Q: The target is a Sphingopyxis regulator of ribonuclease activity B domain-containing protein, or possibly one domain of it: MLSIIAAAGILSMSLNQVPIAAERLAKEEMSDAEIVSALRDAGDVPNTVRTVSVYFAGEDGPINRLKGDAISLGWRLADVSDANGTLYLWLEREQSTTPEDLARLRQDTLRMEAHYKVKYDGWETSVEAANY

The starting nanobody, numbered sequentially along its chain, is: QVQLVESGGGSAQPGGSLRLSCAVSGSIYVGDSLGWFRQAPGKQRELVARITLLNGEINYADSVKGRFTISRDNGWNTVYLQSNSLKPEDSAVYYCNVLRKPGSYPEEYDYWGQGTQVTVSS

Predicted complex (target, then binder):
Amino acid sequence: MLSIIAAAGILSMSLNQVPIAAERLAKEEMSDAEIVSALRDAGDVPNTVRTVSVYFAGEDGPINRLKGDAISLGWRLADVSDANGTLYLWLEREQSTTPEDLARLRQDTLRMEAHYKVKYDGWETSVEAANY
Amino acid sequence: QVQLVESGGGSAQPGGSLRLSCAVSGSIYVGDSLGWFRQAPGKQRELVARITLLNGEINYADSVKGRFTISRDNGWNTVYLQSNSLKPEDSAVYYCNVLRKPGSYPEEYDYWGQGTQVTVSS
Repeated sequence: MLSIIAAAGILSMSLNQVPIAAERLAKEEMSDAEIVSALRDAGDVPNTVRTVSVYFAGEDGPINRLKGDAISLGWRLADVSDANGTLYLWLEREQSTTPEDLARLRQDTLRMEAHYKVKYDGWETSVEAANY
Repeated sequence: QVQLVESGGGSAQPGGSLRLSCAVSGSIYVGDSLGWFRQAPGKQRELVARITLLNGEINYADSVKGRFTISRDNGWNTVYLQSNSLKPEDSAVYYCNVLRKPGSYPEEYDYWGQGTQVTVSS
């Protein structure tokens, strides 16, 4: 269910039609709430745009297919590593930590997990406090 | 990039106290652990105390439990080590550290300060 979107001369891919199981979404929503609580407690300003990192693990074929499509899906490759026969993929993009942007992050990463048959292992980002 | 600058070292008598501070600048990630290590001449660098940002969990080396307290300000701009009941064996260079474990990624990254000397008279 890949769609190519060509707007303003830019080619991109969309996974919007990839279904996500409700149980998988609910699990990730719970994990995200813990991270958000820690960010807010440390003084993070939700609207600040920063680099957000996401992590996937899986077999060589699936991970390499996701890696090959990453730019078209709106992601920058940060790194890839092999440990004990499992390939790990680290992708990055710029976004905020508002509830709306995190909900979008959740949808996007879980769709990549489902479509490429890889394991999504969460996200992280910097604390972006108000200027002092 | 994370930059760490320690302060508060110096000389103390046995049974005395010192408060070490670590100024933290640059990006801190919610998954980071911040802590203190020390190294005496001829010895390996060893963990003293560590605090995890995500859940606030704290770990101490057995040799300092009950005598040392790690803490931080609300924004994680400064990490402290309150060192009480000092012993000559506590003499060492103390280093602030950030340990970054990027998610499930198999590699870890350590960031270190320059260190501050603690000397307890014998």

A: Every structure here is predicted, and every outcome is inferred from those structures, with nothing measured.

Q: What does I28V+L54F+P106A do to the nanobody?

A: The predicted effect is strongly negative, so the start remains the template. Originally, binder I28 makes a backbone hydrogen bond with target V127, L54 grazes a target helix, and P106 rests against target S81, A83 and Y88. The mutant has no reliable placement, leaving the cause unclear.

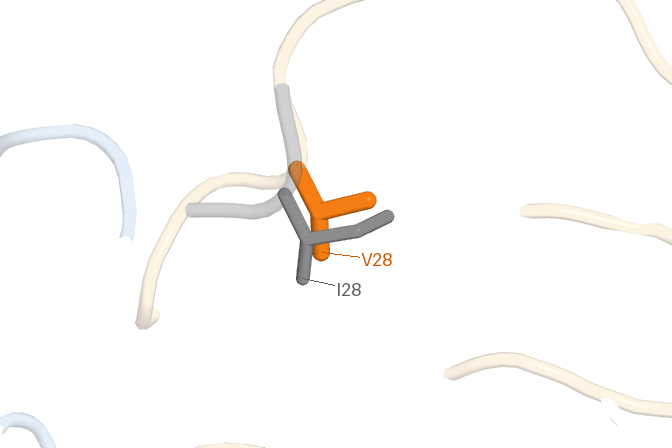
I28V, with no target residue near enough to draw; close-ups show old side chains in gray, new ones in orange and target residues in blue. Dashes in these pictures mark polar contacts in a single prediction; only those that persist from model to model count as bonds in the text.

Q: And Y29N+L99Y+Y105W?

A: It comes out ahead in the prediction and becomes the template. In CDR3, W105 gives up tyrosine's hydrogen bonds to target D79 and V80 but adds contact with Y55 and L89, suggesting that a larger ring suits this aromatic strand surface. In CDR1, N29 trades contact with target S126 for a hydrogen bond to E124. Binder position 99 makes no lasting contact either way.

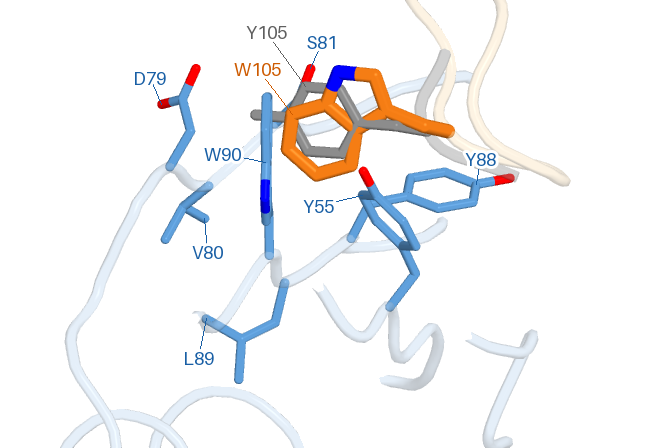
Y105W among target Y55, D79, Y88, L89 and W90.

Q: What about N29S+L53R+Y109N?

A: This scores far below the template, with no dependable pose. The edits replace binder N29, which bonds to target E124, and L53 and Y109, which only brush the target. Their separate effects are unknown.

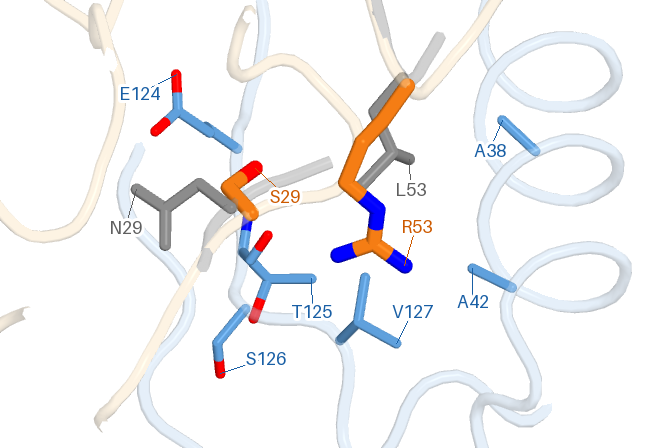
N29S+L53R laid onto the template's pose, near target A38, A42, E124 and V127.

Q: How does N29Y+R100H+W105Y fare?

A: It falls behind in the prediction. Binder H100 gains a hydrogen bond to target E124, which arginine hardly reached, but Y29 loses one. Y105 recovers its hydrogen bonds while giving up target L89, and binder V30 loses its backbone bond to target T125. The restored tyrosines may fit less well overall.

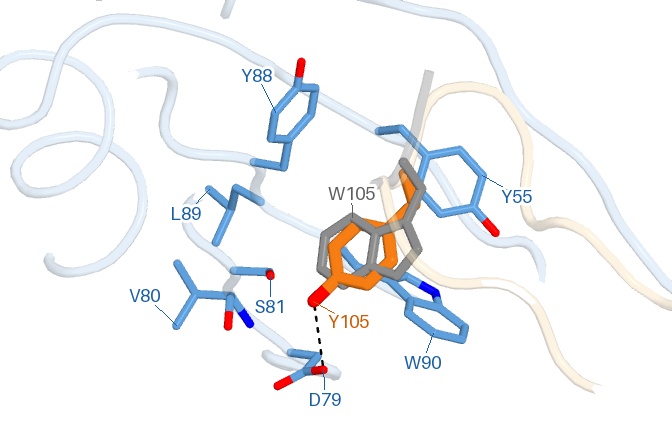
W105Y beside target Y55, D79, V80, L89 and W90.

Q: What happens with S27D+I28L+N29T?

A: The predicted effect is heavily negative, and the pose becomes uncertain. In the template, binder S27 skims target S126, I28 pairs with the V127 backbone and N29 bonds to E124. Changing all three may disturb how CDR1 lies along this acidic loop.

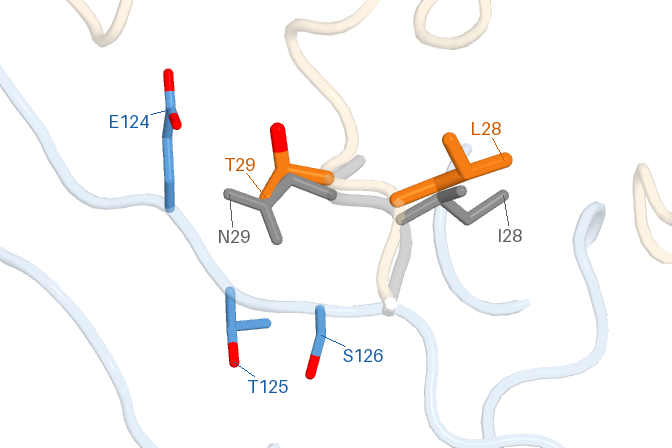
N29T+I28L near target E124, T125 and S126.

Q: And L54Y+P102Y+W105K?

A: The mutant scores below the template. Binder K105 keeps none of tryptophan's contacts with the target strands, plausibly because a flexible, charged chain cannot replace a broad ring. Y102 adds contact with target W90, while Y54 loses leucine's contact with target I35.

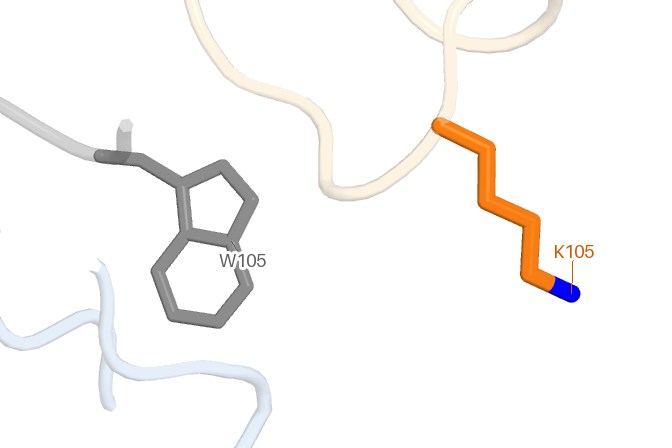
W105K with the old binder laid onto the new pose and no target residue close enough to draw.

Q: What does R100S+W105Q+P106N give?

A: It lands far behind in the prediction, without a trustworthy pose. Binder R100 only grazes target E124, but W105 and P106 together cover the patch around target S81, Y88 and W90. Swapping both rings for polar amides probably removes much of that packing.

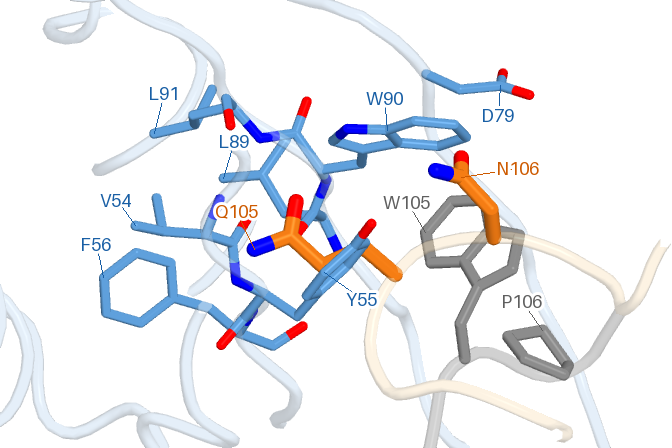
W105Q+P106N laid onto the template's pose, near target Y55, D79, L89 and W90.

Q: How about N29Y+S104T+P106I?

A: The predicted effect is sharply negative. Binder T104 still bonds to target D121, but I106 touches Y55 instead of proline's partners S81, A83 and Y88. Y29 lacks the hydrogen bond to target E124, and binder V30 loses I35, L39 and T125 on the target. Both loops appear less well seated.

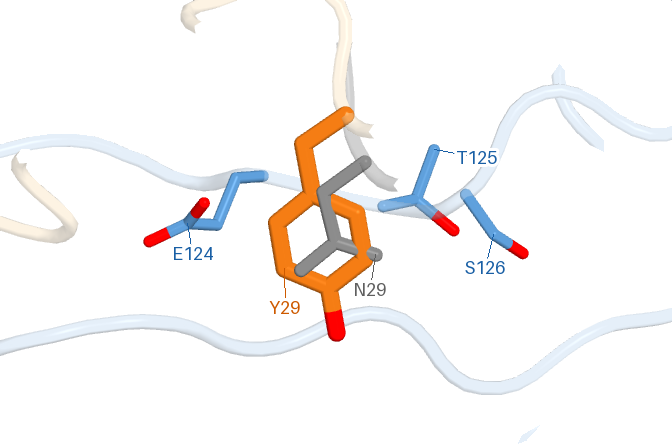
N29Y beside target E124, T125 and S126.

Q: What follows from G31R+R100H+E107G?

A: This scores above the template and replaces it. Where glycine made no lasting contact, binder R31 forms a salt bridge with target E124 and a hydrogen bond to the W123 backbone. H100 also bonds to E124, though binder N29 stops doing so. G107 removes a negative charge near target D79. Each edit plausibly suits this acidic surface, but none is isolated.

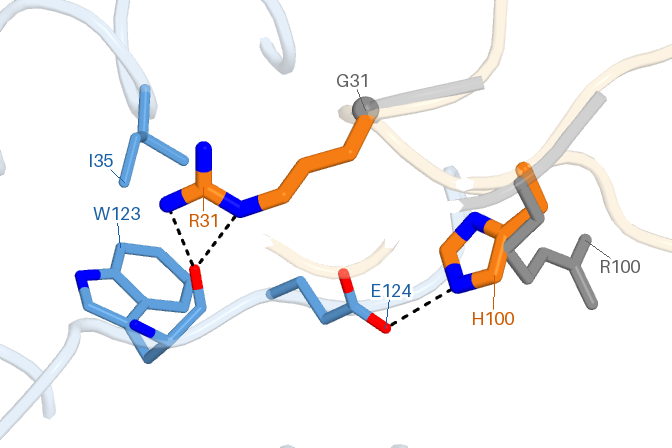
G31R+R100H with target I35, W123 and E124.

Q: And S27N+L54A+P106A?

A: The prediction puts it far behind and cannot place it reliably. Binder S27 is peripheral, whereas L54 lies against target I35 and P106 against S81, A83 and Y88. Alanine offers less nonpolar surface at both sites and may loosen a loop that proline stiffens.

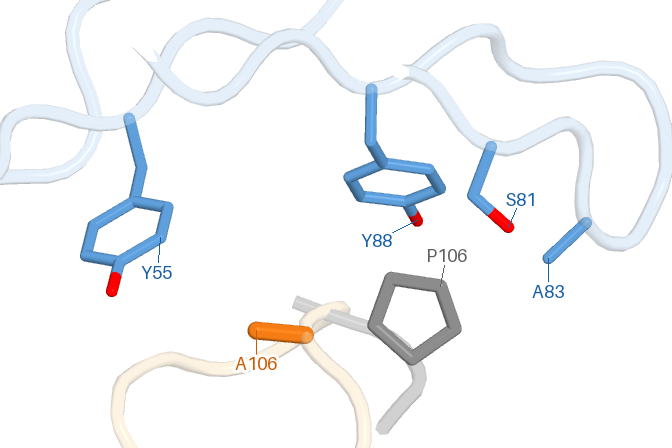
P106A laid onto the template's pose, near target Y55, S81, A83 and Y88.

Q: What does S27T+P102Q+S104E do?

A: The predicted effect is positive, making this the template. Binder E104 reaches farther than serine, forming a salt bridge with target K119 and touching Y88, while keeping a backbone bond to the like-charged D121. Q102 retains target Y55 and adds E124 contact and a bond to the D121 backbone. T27 settles against target S126. These gains seem to outweigh binder R31 losing its salt bridge.

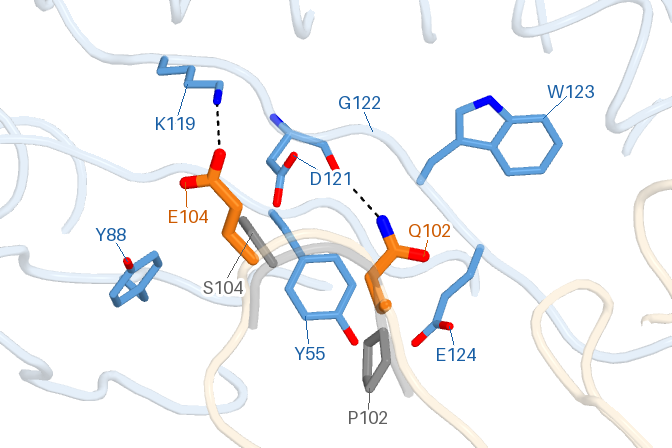
S104E+P102Q with target Y55, Y88, K119, D121 and E124.

Q: What about N29Y+E104S+W105Y?

A: It scores far below the template. Binder S104 loses target K119 and Y88, and Y105 covers less of the strands despite bonding to D79. Binder Q102 also loses its bond to target D121. Y29 touches more of the target loop than asparagine does, apparently without compensating.

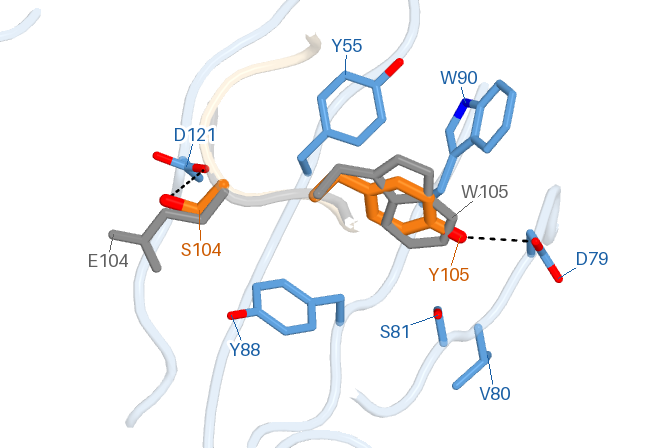
W105Y+E104S near target Y55, D79, Y88, W90 and D121.

Q: How does V30H+H100Y+P106S compare?

A: It comes out far behind, with no convincing predicted pose. In the template, binder V30 nestles against target I35, L39 and E124, where a larger, polar histidine may fit poorly. The mutant also replaces H100, a hydrogen-bond partner of target E124, and P106, so the cause is unresolved.

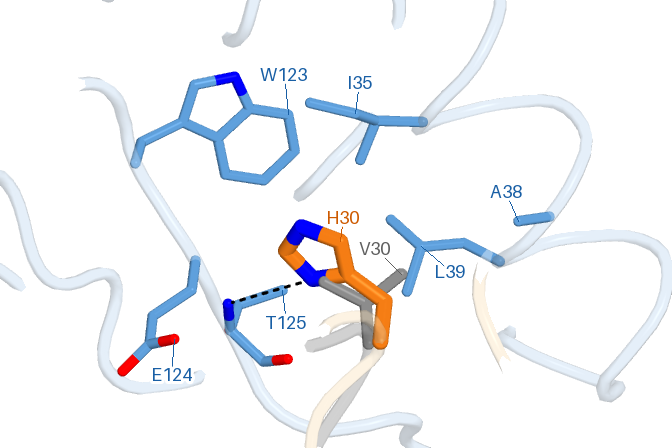
V30H near target I35, A38, L39, E124 and T125.

Q: And I28L+L54P+G103H?

A: The predicted effect is strongly negative. Binder L28 keeps the backbone bond to target V127 but loses the packing there, and P54 largely withdraws from target E34 and I35. H103 adds contacts with target D121 and G122, yet its neighbor E104 loses target Y88. Bulk in place of glycine may strain the loop.

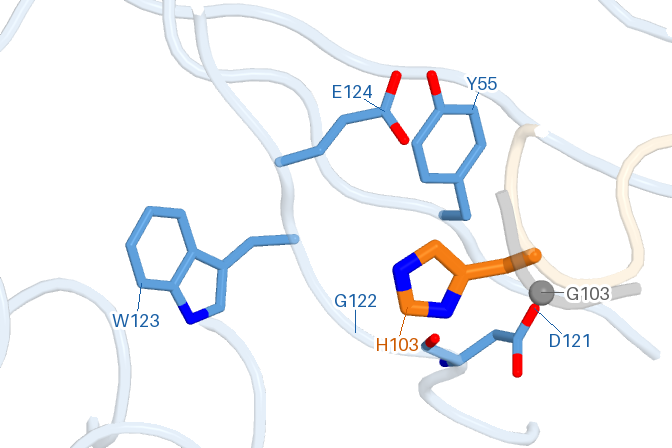
G103H beside target Y55, D121, G122 and E124.

Q: What comes of T27Q+V30K+E104Y?

A: This scores far below the template and has no settled pose. Lysine puts a charge where binder V30 meets the nonpolar target I35 and L39, and tyrosine cannot reproduce E104's salt bridge with target K119. Either could matter, as could replacing T27 beside target S126.

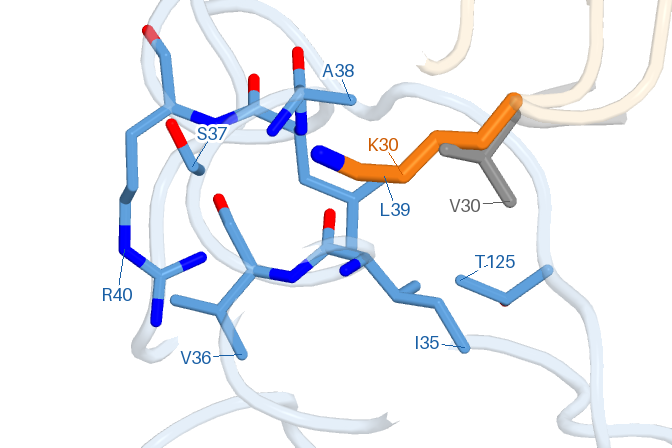
V30K laid onto the template's pose, near target I35, A38, L39 and T125.

Q: How about N29Q+N55Q+E104W?

A: It trails the template in the prediction. Binder Q29 shifts from target E124 to bond with the S126 backbone, and Q55 bonds to target E34, which asparagine only skimmed. W104 lies against target A57, Y88, K119 and D121 but forms no salt bridge, suggesting that extra surface does not replace the charge pairing.

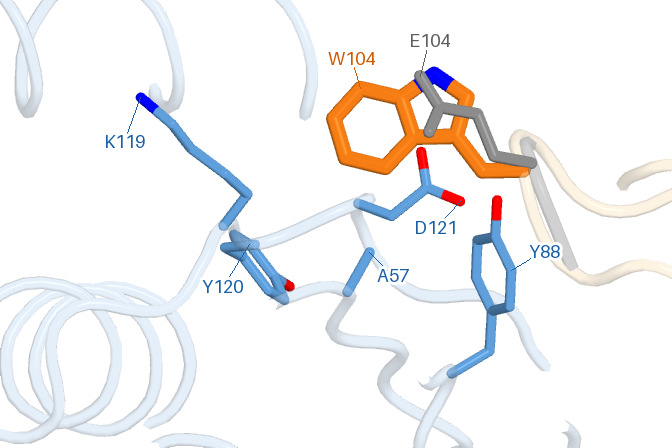
E104W with target A57, Y88, K119 and D121.

Q: And N29S+Q102P+E104S?

A: The predicted effect is large and negative. Binder S29 gains a hydrogen bond to target E124, but P102 keeps only Y55 and S104 only a bond to D121. Losing the K119 salt bridge and glutamine's bond to the target backbone is a likely explanation.

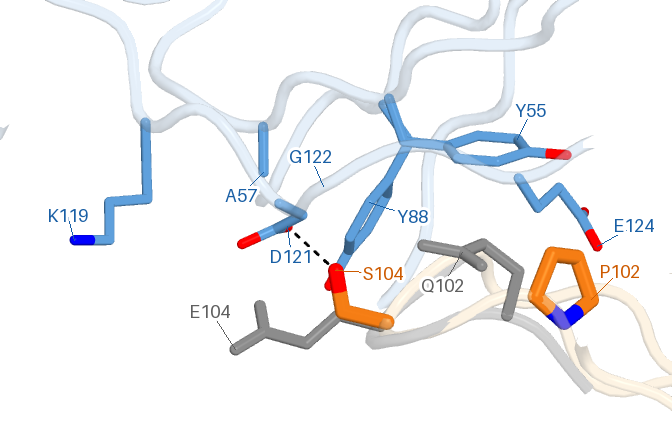
E104S+Q102P near target Y55, Y88, K119, D121 and E124.

Q: What does L53F+L54I+P106I do?

A: It scores far below the template. Binder F53 gains contact with target A38, A42 and V127, and I54 keeps E34 and I35. However, I106 holds none of proline's contacts, and binder Q102 loses target D121 and E124. Disruption of CDR3 probably outweighs the gain at the helix.

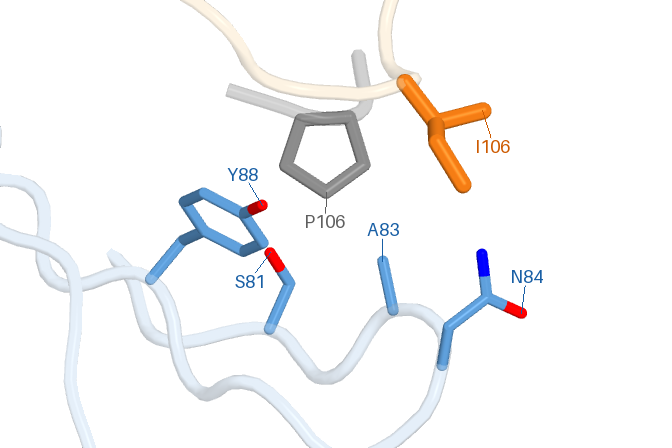
P106I near target S81, A83 and Y88.

Q: Which design is best overall?

A: The last template, carrying S27T+Y29N+G31R+L99Y+R100H+P102Q+S104E+Y105W+E107G, scores far above the start and has a confidently predicted interface. Its sequence is: QVQLVESGGGSAQPGGSLRLSCAVSGTINVRDSLGWFRQAPGKQRELVARITLLNGEINYADSVKGRFTISRDNGWNTVYLQSNSLKPEDSAVYYCNVYHKQGEWPGEYDYWGQGTQVTVSS

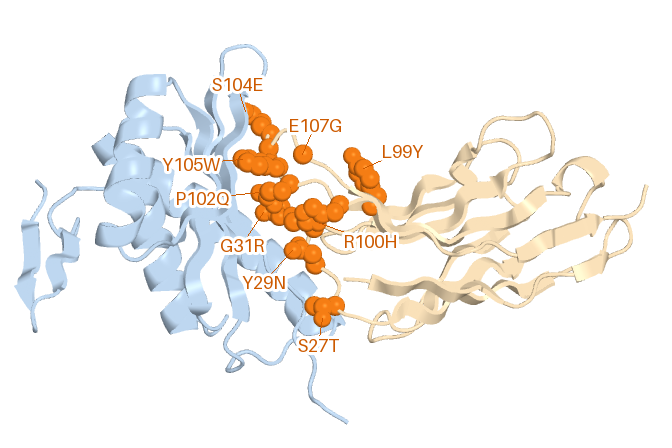
The final complex, with the target pale blue, the binder pale orange and side chains changed from the start as orange spheres.

Q: What does this target want from a binder?

A: The predictions favor broad aromatic coverage of the target strands around Y55, Y88 and W90, supplied by binder W105, with a rigid P106 against target S81, A83 and Y88. Next to these, they favor an acidic side chain at binder 104 that reaches target K119, and a polar Q102 that bonds to the D121 backbone.

In CDR1, they favor backbone pairing from binder I28 and V30 to target V127 and T125, with a compact nonpolar side chain at 30. Binder N29, R31 and H100 supply polar or basic groups around target E124, while L54 and framework W76 rest against the target helix.

They disfavor replacing binder P106, shrinking W105, putting large polar residues at 30 or removing the charge at 104, and they may also disfavor an acid near target D79. Because every mutant combines edits, these preferences are inferences from patterns rather than isolated effects.